Side-chain swaps in a minibinder against inosose dehydratase

The target was an inosose dehydratase from Eubacteriales, or possibly one domain of it, and the binder was a 71-residue miniprotein.

Target sequence: MYNLKFGCQSYPWKMGKHFGQLPRMLKVAAEAGIVCCFHPNSAKNSLFRTEEDYEAMFELIQPTAIGWAPDVGHIENGGMSAIEQMKAHRDLIRHVHFKDRIAQNEWAVMGEGKIDYPAIIQYLAETGYLGWIMVEDESPRAETDSDGVVAEDGKYMCRQIHR

Starting binder: DDFDDDFEDVDFRALRKIRERLRKASPDSEVEFFLVDSKGNASRIVARGDGSVTLSPVIPGRTSAYFPLPR

Predicted complex (target, then binder):
Amino acid sequence: MYNLKFGCQSYPWKMGKHFGQLPRMLKVAAEAGIVCCFHPNSAKNSLFRTEEDYEAMFELIQPTAIGWAPDVGHIENGGMSAIEQMKAHRDLIRHVHFKDRIAQNEWAVMGEGKIDYPAIIQYLAETGYLGWIMVEDESPRAETDSDGVVAEDGKYMCRQIHR
Amino acid sequence: DDFDDDFEDVDFRALRKIRERLRKASPDSEVEFFLVDSKGNASRIVARGDGSVTLSPVIPGRTSAYFPLPR
Repeated sequence: MYNLKFGCQSYPWKMGKHFGQLPRMLKVAAEAGIVCCFHPNSAKNSLFRTEEDYEAMFELIQPTAIGWAPDVGHIENGGMSAIEQMKAHRDLIRHVHFKDRIAQNEWAVMGEGKIDYPAIIQYLAETGYLGWIMVEDESPRAETDSDGVVAEDGKYMCRQIHR
Repeated sequence: DDFDDDFEDVDFRALRKIRERLRKASPDSEVEFFLVDSKGNASRIVARGDGSVTLSPVIPGRTSAYFPLPR
């Protein structure tokens, strides 16, 4: 609870001291039942983005309390199959992010990209995933009509979940 | 942090290795984590190669939304 209140009033933290406080902060969060999840991006400046990077990440977190929050769009953009990565590491998944994608670095409103989200949703359901799915829309339209794209994303998700 | 604390706490070792990798990369390199509670509330942590760390809440309804998976 207390660390999430920090997040609700976030301020940039700087330099060693705050990064050096991360282990203690994560330990306190775990005692409060808050899970820390590694969430790799796929931008060029992301420290972990490729298949080789993901292998290194899994080796680092496998023996720890740190989980994984796959972002399907970023996995695909990094040159991997999201569903195959999720199948291989299902036991690490604690949170799930969806982002649809047309092509390399081209994000789309859900359903307008090429990712087989019906198959991924079915896989999560079949394997007993009970958490939330966060849809993040980074399509070009989100920059000028965020409310509209969120509504379209919601309609897509409702259709797929109820199918 | 000099002795057995690093050896006895694998979470600290993993985070230290990530910090070292980030420090050797460019100043704008990023690593991202989410803190998630049992109710689905989430906060984003972004650490950068320049040493900055940002902790911010995830606020649904802008360009994101949460969906529970039905049974």

Every structure and outcome below came from computation, not from an assay.

The site combined helices, strands and loops. In the starting model, the binder's helix lay against target F19, P23, L26, F38, L47, L60 and I66. The binder's first strand paired through its backbone with target V35, C37 and H39, while its fourth strand and the preceding loop paired with target I133, V135 and D137. Each variant was built on the best design so far and compared with it.

1. The first variant combined D9→S and A47→G. Binder D9, in a loop, grazed target K27, and A47, in the second strand, rested on target F19. The pair was computed to be neutral and was not kept. Serine found no steady partner and glycine hardly reached target F19, but binder V31 now met that ring, perhaps making up for the lost methyl group.

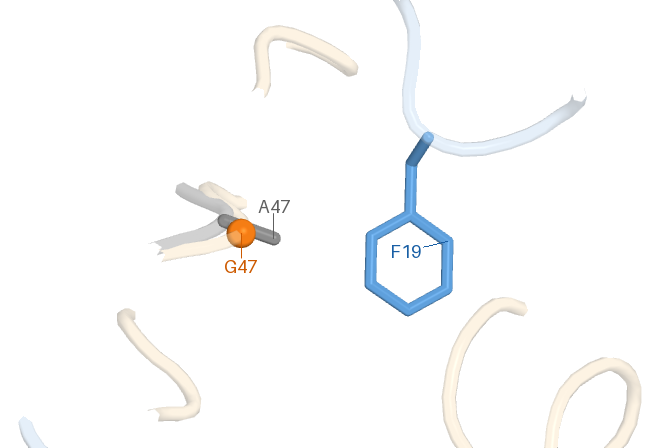
Binder swap A47→G beside target F19, with the old side chain in gray, the new one in orange and target residues in blue. Throughout, dashed lines are the polar contacts of just the one model drawn; a bond that most other predictions lack is treated as absent in the text.

2. D9→P replaced the same loop aspartate, and L15→F changed a helix leucine lying against target P23, L26 and I66. This variant was predicted to be tolerated, without gain, so the starting design stayed. Proline made no lasting contact, while phenylalanine kept the leucine's partners. This hydrophobic patch apparently had room for a ring but offered it little extra.

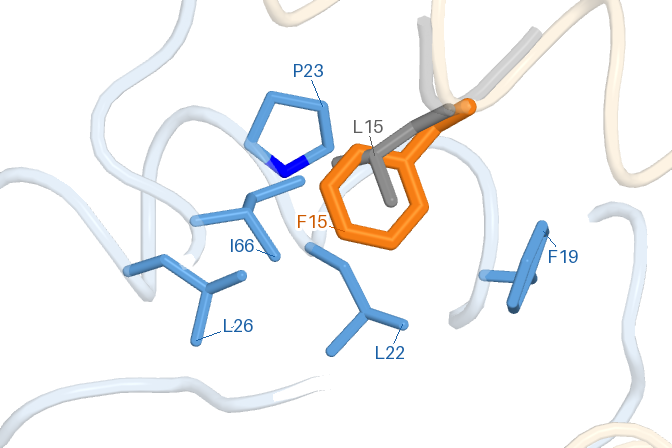
Binder swap L15→F among target F19, L22, P23, L26 and I66.

3. S56→Q altered a third-strand serine with no steady target contact, and R62→T a loop arginine that brushed target S146, D147 and V150. The computed effect was negligible, and neither swap was retained. Glutamine also found no partner, and threonine only skimmed target S146 and V150, suggesting that both positions were peripheral.

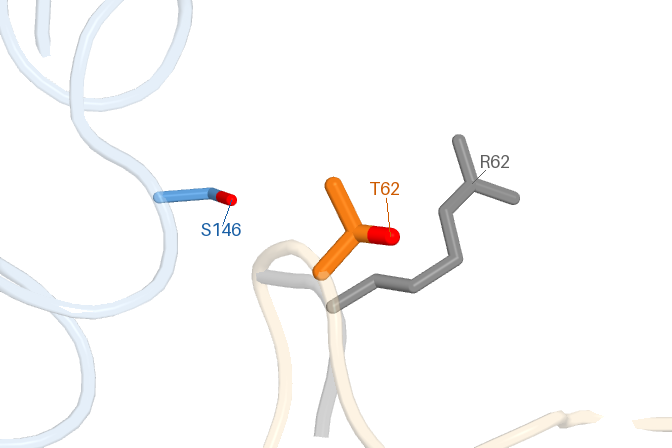
Binder swap R62→T near target S146.

4. V10→T was paired with A42→L. Binder V10, in the helix, leaned on target T64, whereas A42, in the second strand, had no regular partner. Both swaps were predicted to be tolerated together, but the best design so far was unchanged. Threonine hydrogen-bonded to the backbone of target P63, and leucine reached target H95 as binder V36 lost it. Contacts seem to have been exchanged more than added.

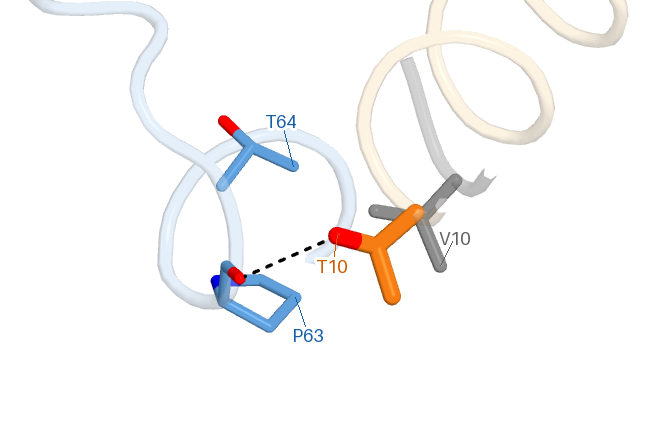
Binder swap V10→T with target P63 and T64.

5. The next swaps were D11→E and T63→R. In the helix, binder D11 touched target T64 and hydrogen-bonded to the backbone of target A65; in a loop, T63 shared a backbone hydrogen bond with target D137. The combination was computed to be favorable and became the best design so far. Glutamate kept the aspartate's contacts and added target I66. Arginine preserved the backbone bond, lay along target A142 and E143, and hydrogen-bonded to the backbone of the former. Binder D9 also formed a salt bridge with target K27. Longer reach probably helped, and a positive charge suits this acidic stretch of the target, but the two swaps could not be credited separately.

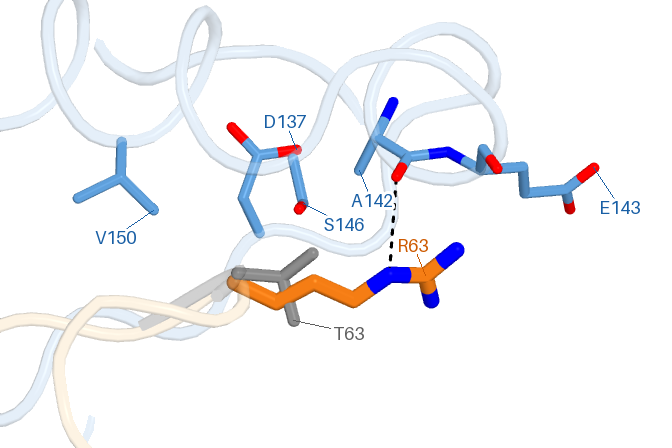
Binder swap T63→R with target D137, A142, E143, S146 and V150.

6. A25→F enlarged a helix alanine at the edge of target L47, while R63→F replaced the arginine lying along target A142 and E143. The change was predicted to be damaging and was discarded. Binder F25 settled against target L47. Binder F63 kept the backbone bond to target D137 and touched target A142 and S146, but lost E143 and the hydrogen bond to A142. A phenyl ring has neither charge nor hydrogen-bond donors, which may explain the decline, although F25 could also have contributed.

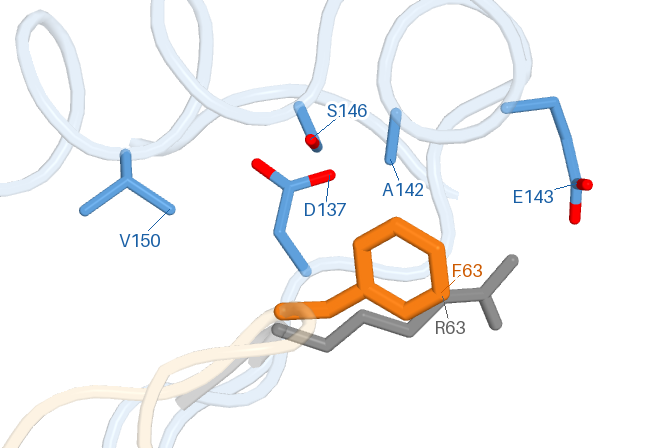
Binder swap R63→F with target D137, A142, E143, S146 and V150.

7. D2→N and S29→E involved two binder loop residues with only glancing contacts, D2 to target F19 and G20, and S29 to target N45. No appreciable change was computed, and the variant was set aside. Asparagine had no steady partner, while glutamate lay against target N45. Such a polar contact at the rim may be worth little when water can serve equally well.

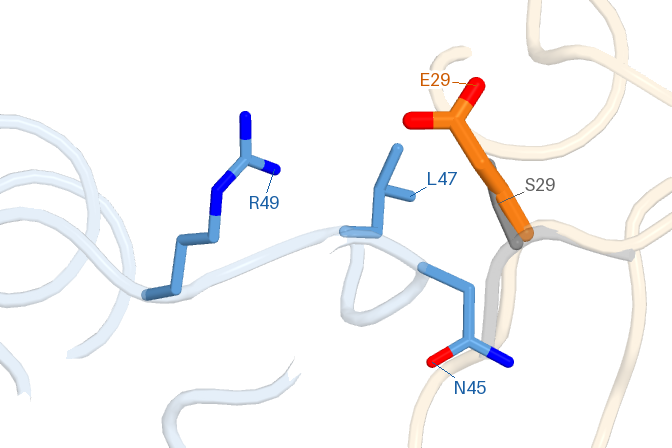
Binder swap S29→E near target N45, L47 and R49.

8. E30→H was tried with R62→Y. Binder E30, in the first strand, touched target N45 and bonded through its backbone to target N45 and L47; R62 just reached target V150. The variant was predicted to be tolerated but no better, and was not adopted. Histidine kept the backbone bonds, added hydrogen bonds to target N41 and N45, and touched target S46, while tyrosine grazed target S146. The added contacts did not explain the flat result.

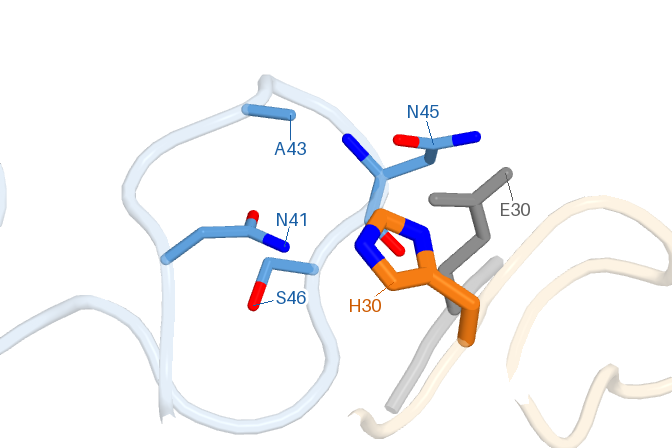
Binder swap E30→H with target N41, A43, N45 and S46.

9. V10→P, F33→L and A65→L came together. Binder V10 touched target T64; F33, in the first strand, covered target C36, C37 and F38; and A65, in the fourth, paired with the backbone of target V135. The set was computed to be neutral and went no further. Proline still met target T64, L33 gave up target C37, and L65 added target V150 while keeping its backbone bond. Small gains and losses may have cancelled.

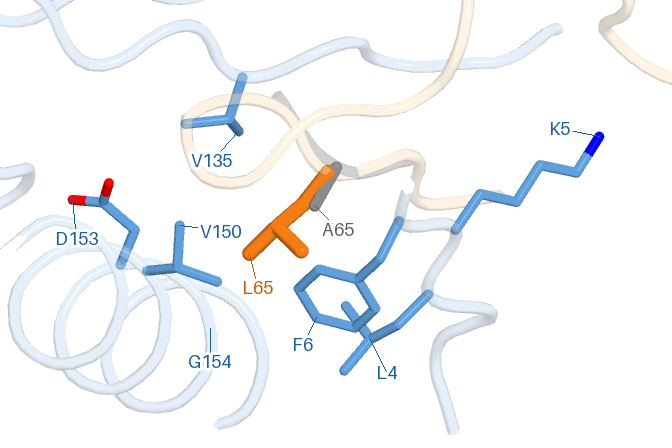
Binder swap A65→L among target L4, K5, F6, V135, V150, D153 and G154.

10. This variant carried A42→I, I59→M and R63→Y. Neither binder A42 nor the loop residue I59 had a steady partner, whereas R63 engaged target D137, A142 and E143. It was computed to be unfavorable and was dropped. Isoleucine brushed target H95, and methionine found no partner. Tyrosine held the backbone bond to target D137 and still touched A142, but lost its hydrogen bond there and the contact with E143. The salt bridge from binder D9 to target K27 also disappeared. The resemblance to variant 6 pointed to the loss of arginine, though neither variant isolated it.

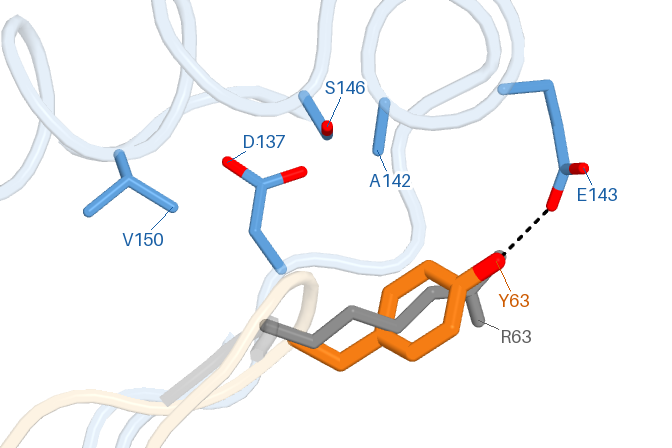
Binder swap R63→Y with target D137, A142, E143, S146 and V150.

11. L15→I and L22→V changed two leucines of the binder's helix. The first lay against target F19, P23 and L26, the second against target F19 and L47. Together they were predicted to be damaging, and both leucines stayed. Isoleucine met target L22, P23, L26 and I66, and valine kept its predecessor's partners, so the contacts gave no clear explanation. Both new side chains branch at the beta carbon, which generally suits a helix less well than leucine does.

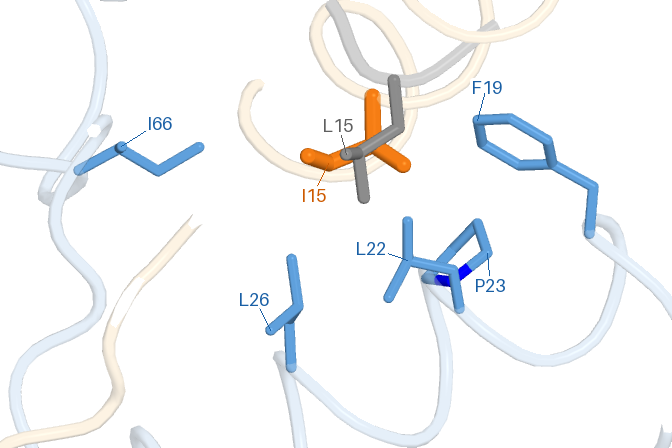
Binder swap L15→I among target F19, L22, P23, L26 and I66.

12. I45→V shortened a second-strand residue touching target L22, and R62→E reversed a charge on the fringe of target V150. The prediction was essentially unchanged, as was the best design so far. Neither new side chain held a steady contact, implying that the old ones had contributed little.

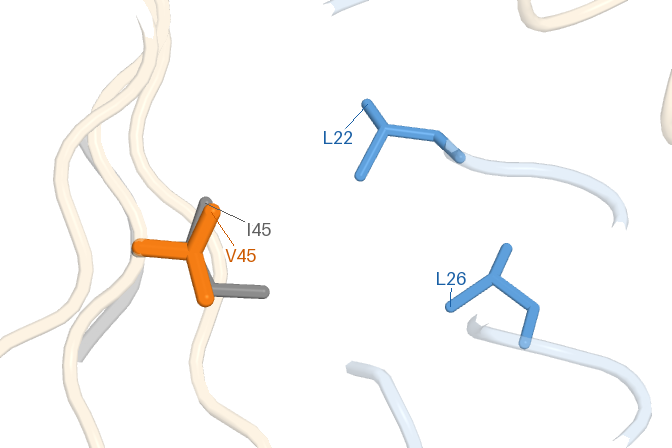
Binder swap I45→V near target L22 and L26.

13. E30→S and F34→I both fell in the binder's first strand. E30 touched target N45 and bonded to the backbone of target N45 and L47; F34 paired with target C37 and pressed against target H39, H97 and M134. This pair was predicted to be advantageous and was carried forward. Serine retained only the backbone bonds. Isoleucine remained paired with target C37 and now fitted against target H39, A69 and H95. Elsewhere, binder L35 reached target L26, and binder R63 formed a salt bridge with target E138. Beta branching favors strands, so isoleucine may have steadied the pairing, though serine could have shared in the gain.

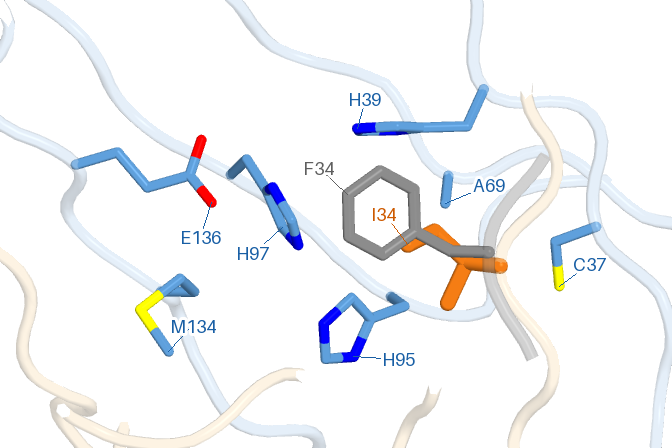
Binder swap F34→I with target C37, H39, A69, H95, H97, M134 and E136.

14. I34→F restored the ring where isoleucine had met target H39, A69 and H95, and P57→L replaced a third-strand proline resting on target S10. The result was computed to be unfavorable, and the variant was rejected. Phenylalanine touched target H39 and H97 but not A69 or H95, while leucine only skimmed target G7, C8 and Q9. Binder L15 and L35 both lost target L26. This agreed with a preference for isoleucine at position 34, although removing the proline may also have mattered.

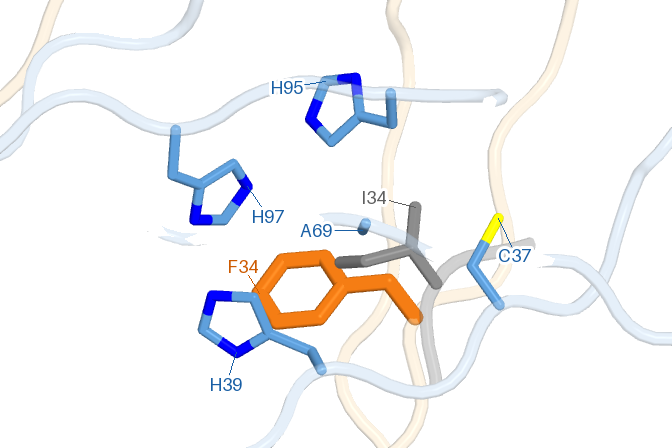
Binder swap I34→F with target C37, H39, A69, H95 and H97.

15. L15→V accompanied G51→L. Binder L15 contacted target P23, L26 and I66, and G51, in the third strand, lay loosely by target G16, K17 and F19. The swaps were predicted to be damaging in combination and were not kept. Binder L51 gained a backbone bond and side-chain contact with target F19, but valine reached only target L22 and P23. Position 15 had now accepted phenylalanine, while both variants with a beta-branched residue there had declined. Shape or helix preference was a plausible cause, subject to the accompanying swaps.

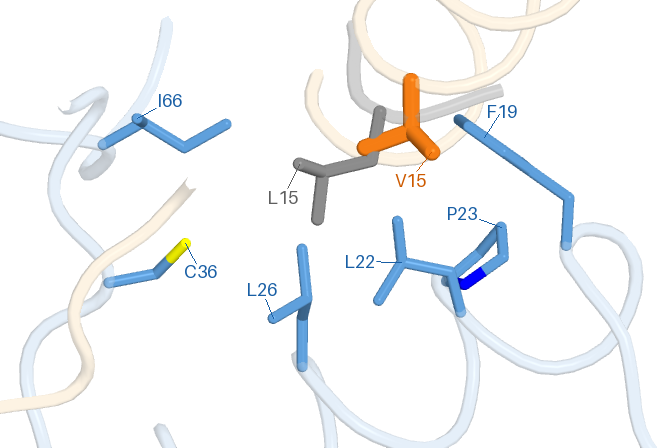
Binder swap L15→V among target F19, L22, P23, L26, C36 and I66.

16. V36→K and F67→Q altered the first and fourth strands. Binder V36 paired with target V35 and touched target H95; F67 paired with target I133 and nestled against target V135, G154 and M157. This variant was computed to be unfavorable and was abandoned. Lysine kept the valine's contacts and added hydrogen bonds to target H95 and the backbone of target R94. Glutamine, however, touched only target W132, and the backbone bonds to target I133 and, from binder R63, to target D137 were gone. Removing a hydrophobic anchor probably loosened this whole segment.

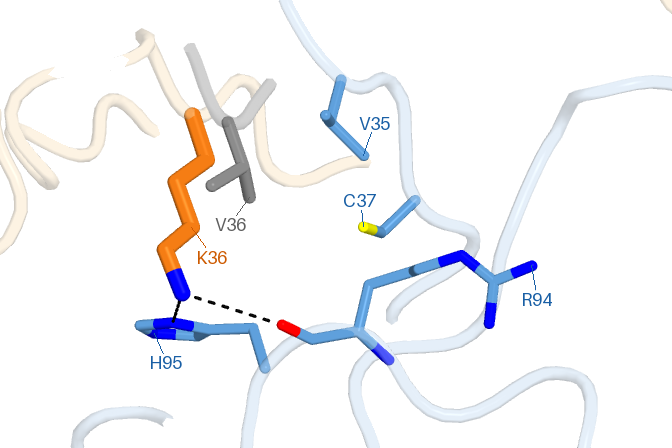
Binder swap V36→K with target V35, C37, R94 and H95.

17. R62→Q and P68→R changed two binder loop residues, one brushing target S146, D147 and V150, the other resting on target W132. They were predicted to be tolerated, with no benefit to carry forward. Glutamine remained marginal. Arginine kept target W132 and hydrogen-bonded to the backbone of target L130, a gain perhaps offset by the loss of the salt bridge between binder R63 and target E138.

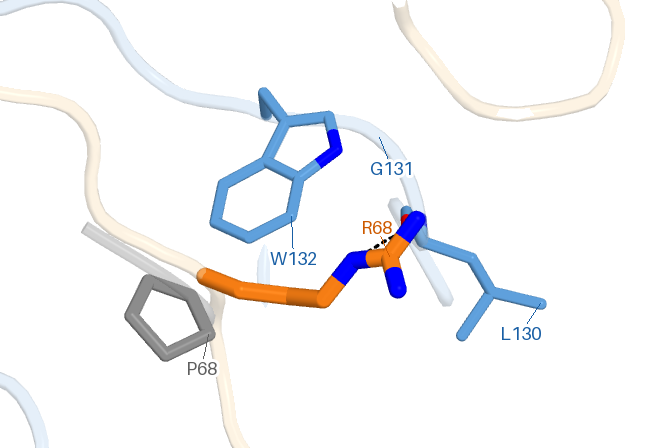
Binder swap P68→R with target L130, G131 and W132.

18. E8→D, A14→L and N41→R were introduced together. Binder E8, in a loop, and N41, in the second strand, had no steady partners, while A14, in the helix, hardly reached target L60, T64 and I66. The variant was computed to be favorable and became the best design so far. Aspartate remained unengaged, arginine lay against target F6, and leucine fitted among target F38, L60, I61 and I66, although binder L15 lost the last of these. Binder F3 also gained target F19 and P23, and binder D4 hydrogen-bonded to target H18. Filling a hydrophobic hollow that alanine had left open was the likeliest reason, though no swap was tested alone.

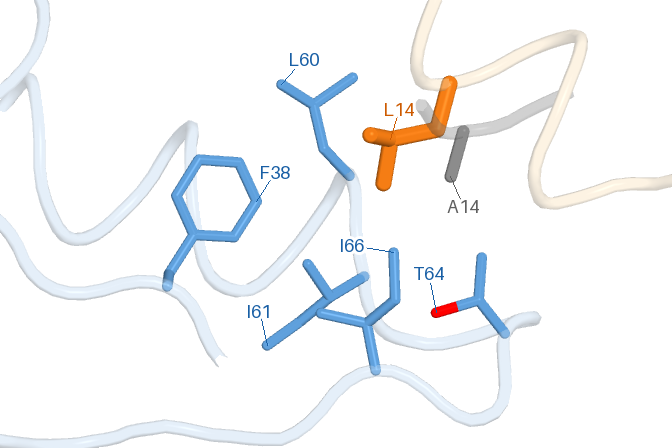
Binder swap A14→L among target F38, L60, I61, T64 and I66.

19. A42→R was combined with V53→L. Binder A42 grazed target F6 and H95; V53, in the third strand, paired with the backbone of target K17 and touched target K17, H18 and F19. The pair was predicted to be damaging and was left out. Arginine hydrogen-bonded to target H95, and leucine exchanged target F19 for target L22 and M25. Binder L55 lost its backbone bond to target M15, while binder R21 and V58 lost target F48 and M134, respectively. The longer leucine may have disturbed the strand pairing, but a cost from arginine could not be excluded.

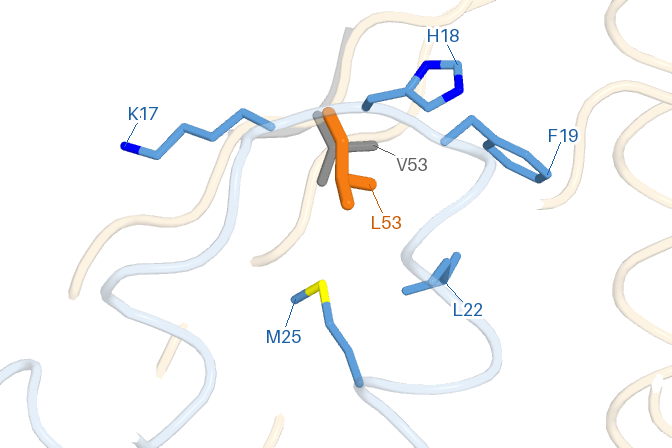
Binder swap V53→L with target K17, H18, F19, L22 and M25.

The best design overall was variant 18, which carried E8→D, D11→E, A14→L, E30→S, F34→I, N41→R and T63→R. It was predicted to be far better than the start, and its interface was modelled with confidence.

Final binder: DDFDDDFDDVEFRLLRKIRERLRKASPDSSVEFILVDSKGRASRIVARGDGSVTLSPVIPGRRSAYFPLPR

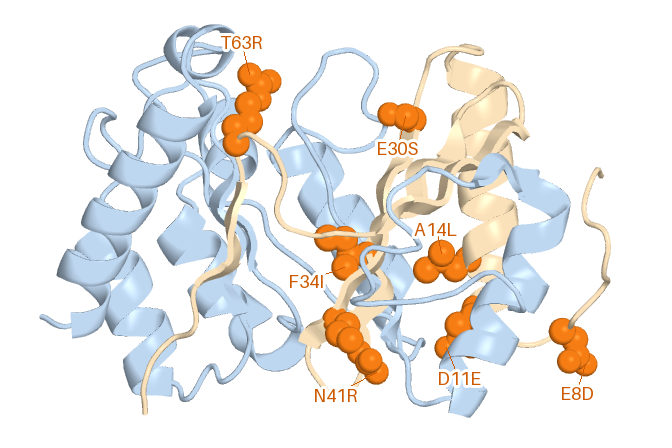
The final complex, with the target in pale blue, the binder in pale orange and side chains that differ from the start as orange spheres.

The predictions favored a binder that combined backbone pairing along its first, third and fourth strands with a well-filled hydrophobic face on its helix. Because the swaps came in groups, individual preferences remained inferences. In the helix, these were leucine at position 14 for the hollow formed by target F38, L60, I61 and I66, leucine or phenylalanine at 15 against target P23 and L26, leucine at 22, and glutamate at 11 reaching the backbone of target A65. In the strands, they were isoleucine at 34 by target H39, A69 and H95, valine at 53 by target F19, and phenylalanine at 67 against target V135, G154 and M157. Arginine at loop position 63 suited the acidic surface from target D137 to E143.

The predictions argued against beta-branched residues at binder positions 15 and 22, aromatic rings at 34 and 63, a polar residue at 67, and swaps that disturbed backbone pairing. Binder positions 9, 10 and 62 accepted varied side chains, and extra hydrogen bonds at the rim did not by themselves ensure a computed gain.